The starting design was a nanobody against an archaeal zinc ribbon domain-containing protein. Every structure and outcome here was computed, not measured.

Target sequence: MAKANKKIKYEVLNIMAAIELKQEMDLKHISEVIKGAEYKPESFEGLIYRPPWSYAVVVLRKDGKAICTNVKSMEEVEKVFGGFIEELKRAGVLKERKTCPSCGAILEEEDLVCLECGYVFPPPK

Starting nanobody: DVQLVESGGGLVQPGGSLRLSCAASGRTISTLDMGWFRQAPGKAREFVVAILSNGFTLDAVSLEGRFTISRDNAKNTVYLQINSLRPEDTAVYYCASMNLGRITNYDLESYAEYWGQGTLVTVSS

The predicted pose of the binder on its target:
Amino acid sequence: MAKANKKIKYEVLNIMAAIELKQEMDLKHISEVIKGAEYKPESFEGLIYRPPWSYAVVVLRKDGKAICTNVKSMEEVEKVFGGFIEELKRAGVLKERKTCPSCGAILEEEDLVCLECGYVFPPPK
Amino acid sequence: DVQLVESGGGLVQPGGSLRLSCAASGRTISTLDMGWFRQAPGKAREFVVAILSNGFTLDAVSLEGRFTISRDNAKNTVYLQINSLRPEDTAVYYCASMNLGRITNYDLESYAEYWGQGTLVTVSS
């Protein structure tokens, strides 16, 4: 069950993958500060990002949900989303996140208490 | 081939709500990307909303969230819920099957493959 038939030859033609950034995104501002980002609100409410090193396309919604397409491997998916996230962080448009060790809720790095379960983080320093 | 039949159009008063239906045959809608377009008298057809097979949605910005796409896989039917109807929403509404697996630009109509006949929505003043 763990191993597929290795004699089957195939080619991956396209992968669509999705992520959630779980924060609101200012699409207009992002398009102004991120190279390869385009936002045409007169069409639909989504930012299109094209990394310069790949044919991949990322579509980012205002609610932080995003997909990528034109990707041919899982390694490329990881590089595309990872690279996009790093660009957003470098531009200051994506908040740093941490995970509650008690309940797994996604929190902001500065949070001292988890609002979902009440876990209290150790004080910084 | 897929065949699409819209229904539910009619005359409504401003501020009202209406639900359009698009019954599909020939293929299961759970494997399709689906969209709604509209054409007002004397205007070009314009994008309204779309839902990808994975549930990712795209919305036209100018509609201010008044339009919601959904689907019922058991009935092989896509819906368009239109709220807070305005006279400028008067148009023939078209359902389309789409291929959005490789979105690369904002010209969403170019991704439409099969069209329904349309259903007329008239919003009286």

With each chain numbered sequentially, the interface centred on target F44, which was surrounded by binder F47 and V61 from the framework, L58 from CDR2, and Y106 and L108 from CDR3. CDR2 also lay against the target's strands around R61 and I67, while CDR3 hydrogen-bonded to target N14, R50 and T69.

## Mutant 1: position 100

L to Y at position 100 replaced a CDR3 leucine that only grazed target M16. With it in place, predicted binding was far weaker than for the starting design, which remained the incumbent. No reliable pose emerged, and so marginal an original contact did not explain the loss.

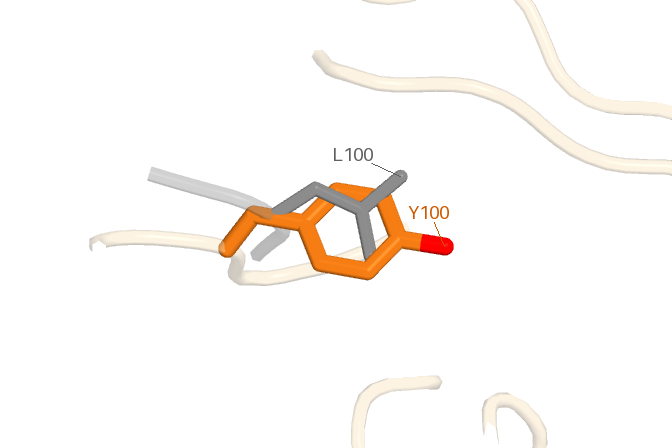
L to Y at position 100, overlaid on the earlier pose, with the old side chain gray, the new orange, and no target residue (blue in other close-ups) near enough to draw. These views use one predicted model apiece and draw its polar contacts as dashes; some don't hold up in repeat predictions, and the text doesn't count them.

## Mutant 2: positions 56 and 106

F to E at position 56 came with Y to K at position 106. Binder F56 had rested on target R61, K65, A66 and I67, while Y106 had lain along the target loop from E38 to G46, hydrogen-bonding to its backbone. The modelled interface was far worse than the incumbent's. The binder could not be placed reliably, perhaps because charges had replaced two packed rings, though neither mutation was isolated.

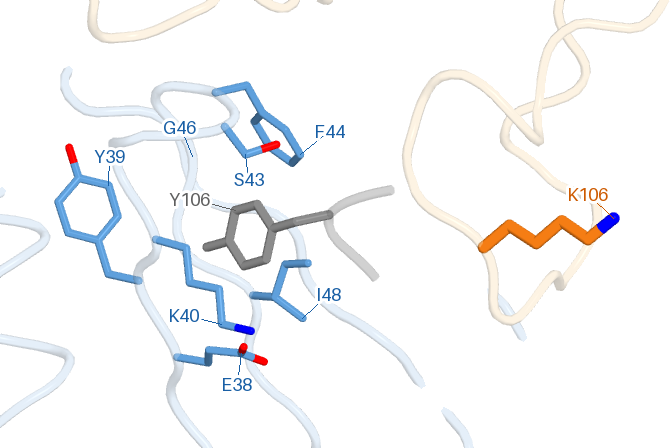
Y to K at position 106, overlaid on the earlier pose beside target E38, Y39, K40 and F44.

## Mutant 3: position 103

I to L at position 103 altered a CDR3 residue whose backbone hydrogen-bonded to target T69. Upon this mutation, the complex was predicted to form more readily, and the mutant became the incumbent. The bond persisted, so the contacts did not explain the gain. Leucine's branching may have better suited nearby target V59 and I67.

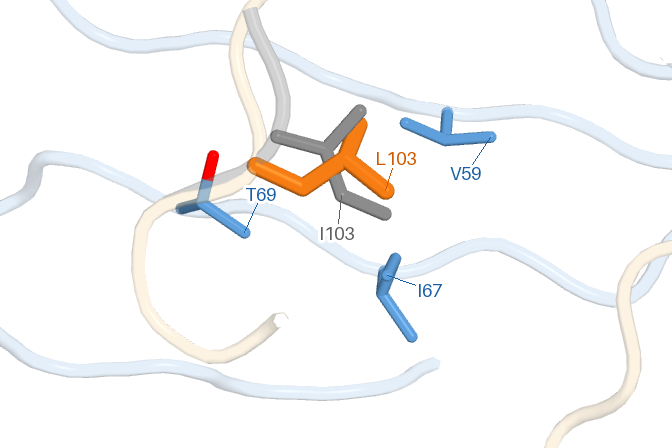
I to L at position 103, with target V59, I67 and T69.

## Mutant 4: position 103

L to K at position 103 put a charge on the residue bonded to target T69. This yielded a binder expected to grip far less firmly than the incumbent. Its placement was uncertain, plausibly because lysine is costly to bury against hydrophobic strands.

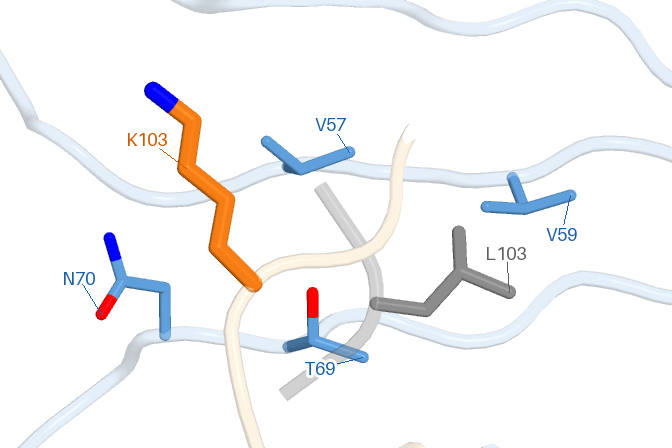
L to K at position 103, overlaid on the earlier pose near target V57, V59, T69 and N70.

## Mutant 5: positions 54 and 103

N to H at position 54 accompanied L to W at position 103. Binder N54, in CDR2, had brushed target A18 and I67, while L103 had bonded to target T69. The pair was predicted to make the complex form far less readily. H54 grazed target M16, and W103 lost the bond while packing against target F44, V59 and I67. Tryptophan's bulk may have displaced CDR3, although histidine could have shared the blame.

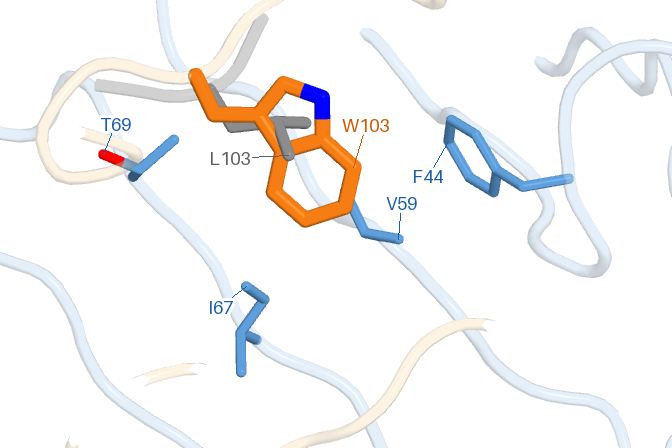
L to W at position 103, with target F44, V59, I67 and T69.

## Mutant 6: position 103

L to N at position 103 made the partner of target T69 polar at a similar size. With asparagine in place, computed binding was far weaker than for the incumbent. No dependable pose was found, suggesting that the site needed hydrophobicity as well as fit.

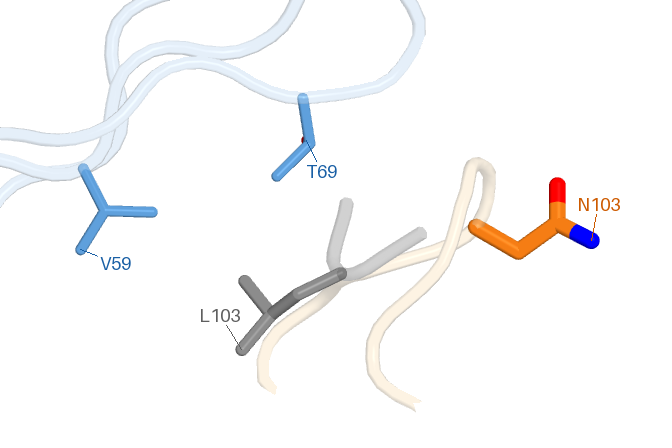
L to N at position 103, overlaid on the earlier pose near target V59 and T69.

## Mutant 7: position 106

Y to L at position 106 removed a ring that touched target E38, Y39, K40, S43, F44 and I48. The tyrosine had also hydrogen-bonded to the target backbone at E38, K40, G46 and I48. The predicted interface was worse than the incumbent's. Leucine lost those bonds and the packing against target Y39 and S43, and either loss could have mattered.

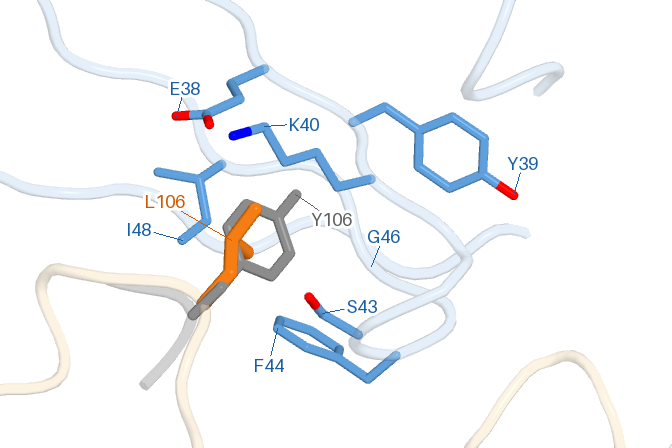
Y to L at position 106, with target E38, Y39, K40, S43, F44 and I48.

## Mutant 8: position 106

Y to F at position 106 removed only the hydroxyl from the ring lining that target loop. Upon this mutation, the modelled complex formed more readily, and F106 joined L103 in the incumbent. Phenylalanine kept all the packing partners without the hydrogen bonds. This suggested that leucine had suffered from lacking the ring, and that the hydroxyl's bonds had not repaid the cost of removing it from water.

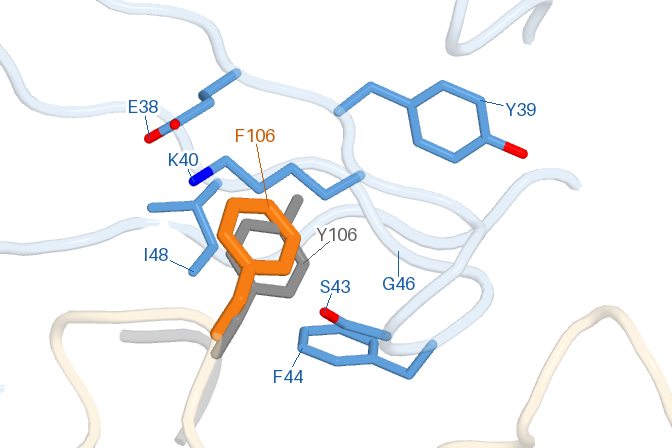
Y to F at position 106, with target E38, Y39, K40, S43, F44 and I48.

## Mutant 9: positions 52 and 58

L to K at position 52 and L to R at position 58 replaced CDR2 leucines resting on target M16 and F44, respectively. They yielded a binder predicted to hold the target far less firmly. No convincing pose remained, probably because charged groups suited these nonpolar partners poorly, though the two effects were not separated.

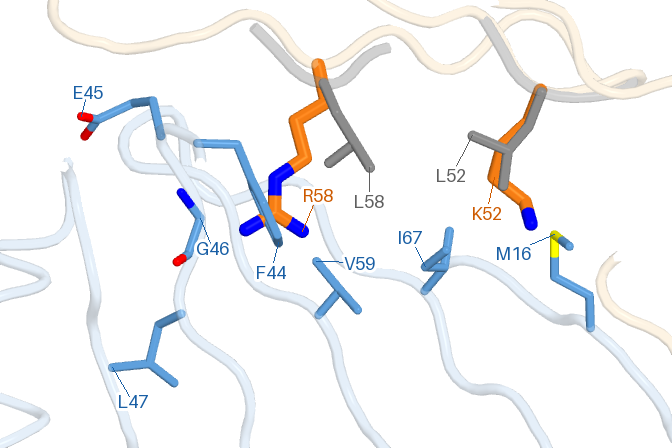
L to K at position 52 and L to R at position 58, overlaid on the earlier pose near target M16, F44 and E45.

## Mutant 10: position 103

L to T at position 103 shortened the residue bonded to target T69. With this mutation, the complex was expected to form far less readily. The binding geometry was unresolved. Threonine branches like the original isoleucine, so its polarity or smaller size was a likelier cause than branching.

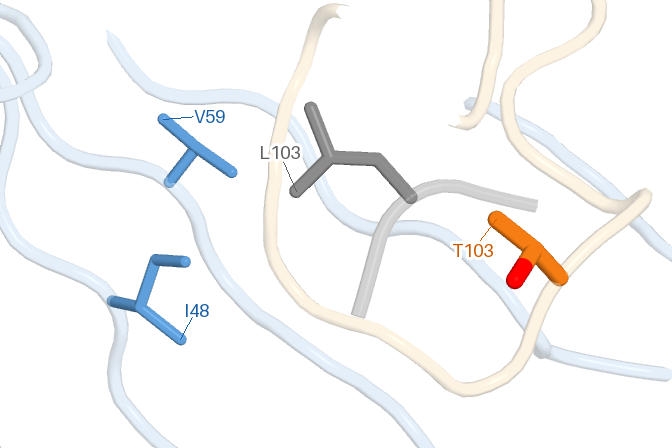
L to T at position 103, overlaid on the earlier pose near target I48 and V59.

## Mutant 11: position 57

T to V at position 57 changed a CDR2 residue that hydrogen-bonded to target R61 through both backbone and side chain. With valine in place, predicted binding was about the same, and the incumbent kept threonine. Only the backbone bond survived, implying that the hydroxyl added little.

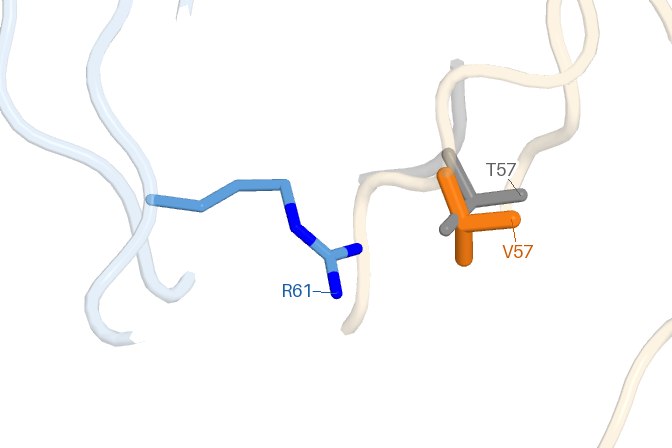
T to V at position 57, with target R61.

## Mutant 12: position 56

F to H at position 56 swapped the ring lying across target R61, K65, A66 and I67. The computed interface was far worse than the incumbent's. No trustworthy pose resulted. The smaller, more polar ring probably made a poor cover for target I67 and the aliphatic stems of R61 and K65.

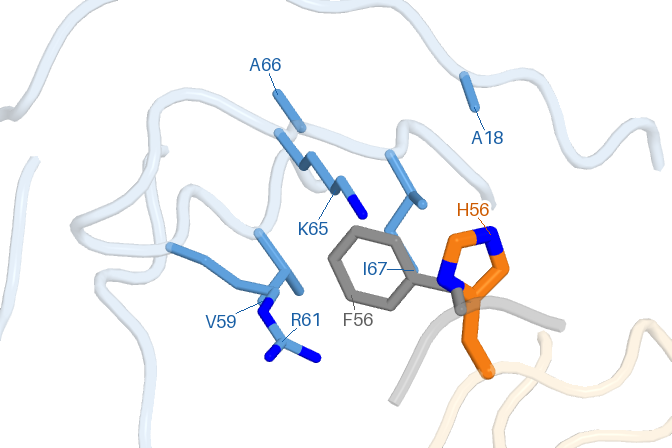
F to H at position 56, with target R61, K65, A66 and I67.

## Mutant 13: positions 56 and 102

F to E at position 56 was paired with R to L at position 102. Binder F56 had covered that same strand patch, whereas R102 in CDR3 had no consistent target contact in the incumbent. Upon these mutations, the complex was predicted to form far less readily. Its pose was uncertain. Given the histidine result, losing F56 was the likelier cause, despite basic target neighbours that might have welcomed glutamate, but neither mutation was tested alone.

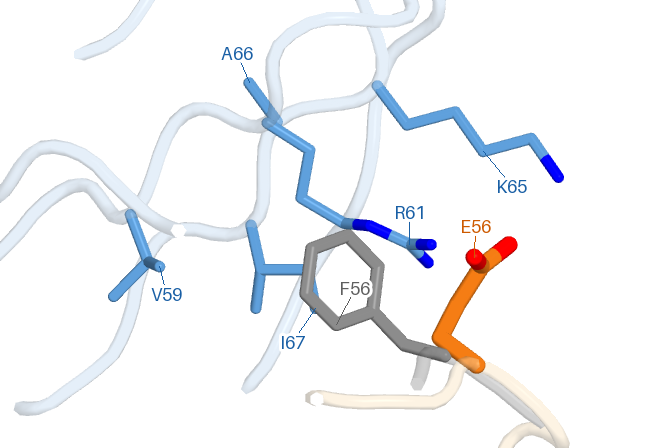
F to E at position 56, with target R61, K65, A66 and I67.

## Mutant 14: position 58

L to E at position 58 replaced a leucine packed against target F44. The resulting binder was expected to grip far less firmly than the incumbent. It found no reliable placement. Together with the earlier arginine mutant, this suggested that either charge was unwelcome beside that ring.

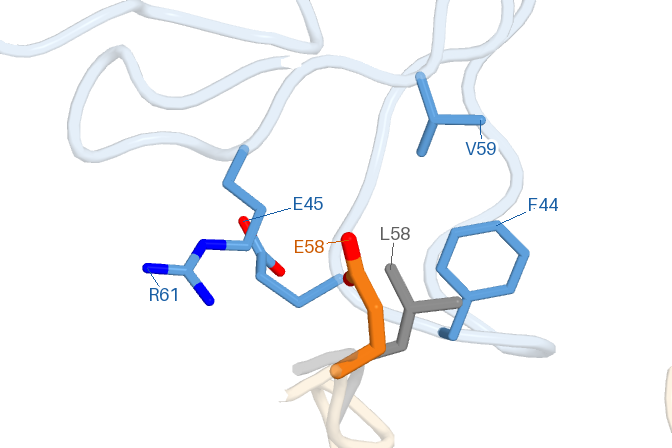
L to E at position 58, overlaid on the earlier pose near target F44, E45, V59 and R61.

## Mutant 15: positions 52 and 101

L to Y at position 52 came with G to S at position 101. Binder L52 had rested on target M16, and G101 in CDR3 had skimmed target N14, M16, T69 and N70. With both mutations, the complex was predicted to form more readily, and this mutant became the incumbent. Y52 reached target I67 as well as M16, and S101 hydrogen-bonded to target N14. Binder L103 gained packing against target I48 but lost its backbone bond to T69, and binder T104 lost its backbone bond to target R50. The new contacts apparently outweighed these losses, though neither mutation could be credited alone.

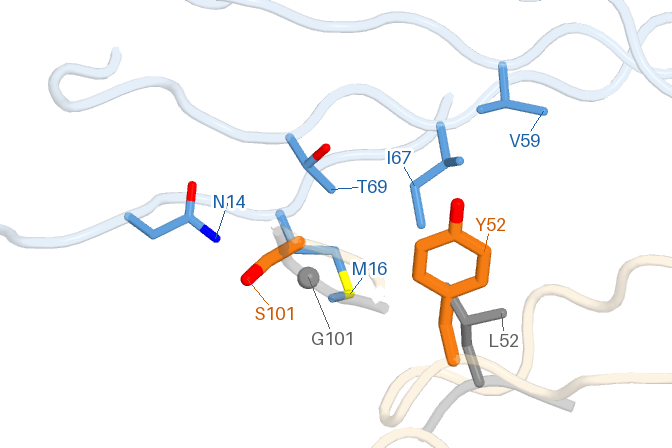
L to Y at position 52 and G to S at position 101, with target N14, M16, V59, I67 and T69.

## The resulting design

The best design carried Y52, S101, L103 and F106. Its predicted binding was far better than at the start, with a confidently modelled interface.

Final nanobody: DVQLVESGGGLVQPGGSLRLSCAASGRTISTLDMGWFRQAPGKAREFVVAIYSNGFTLDAVSLEGRFTISRDNAKNTVYLQINSLRPEDTAVYYCASMNLSRLTNFDLESYAEYWGQGTLVTVSS

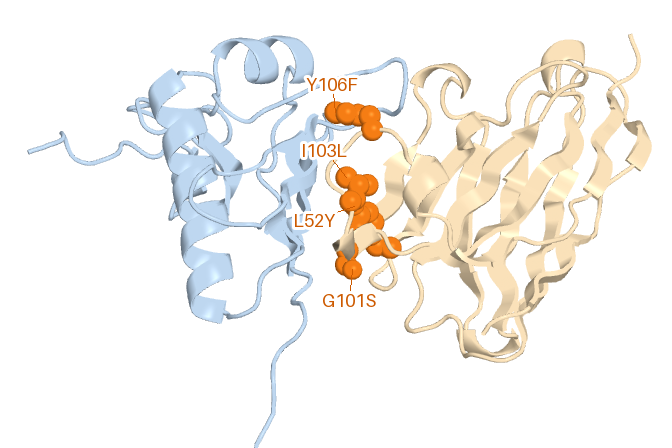
The whole final complex, with the target pale blue, the binder pale orange and side chains differing from the start as orange spheres.

The predictions favored hydrophobic coverage of target F44 and the neighbouring strands. On the binder, that meant phenylalanine at 56 over the patch around target I67, leucine at 58 against target F44, a medium aliphatic residue at 103, preferably leucine, and an aromatic ring at 106, preferably phenylalanine. Y52 and S101 were favored as a pair, while position 57 accepted threonine or valine. Binder F47, V61 and L108 also enclosed target F44, and binder D59 paired backbones with target E45, but these went untested.

The predictions disfavored charged or polar replacements at 56, 58 and 103, losing the ring at 106, tyrosine at 100 and possibly tryptophan at 103. Overall, they favored preserving well-fitted nonpolar packing over preserving every hydrogen bond.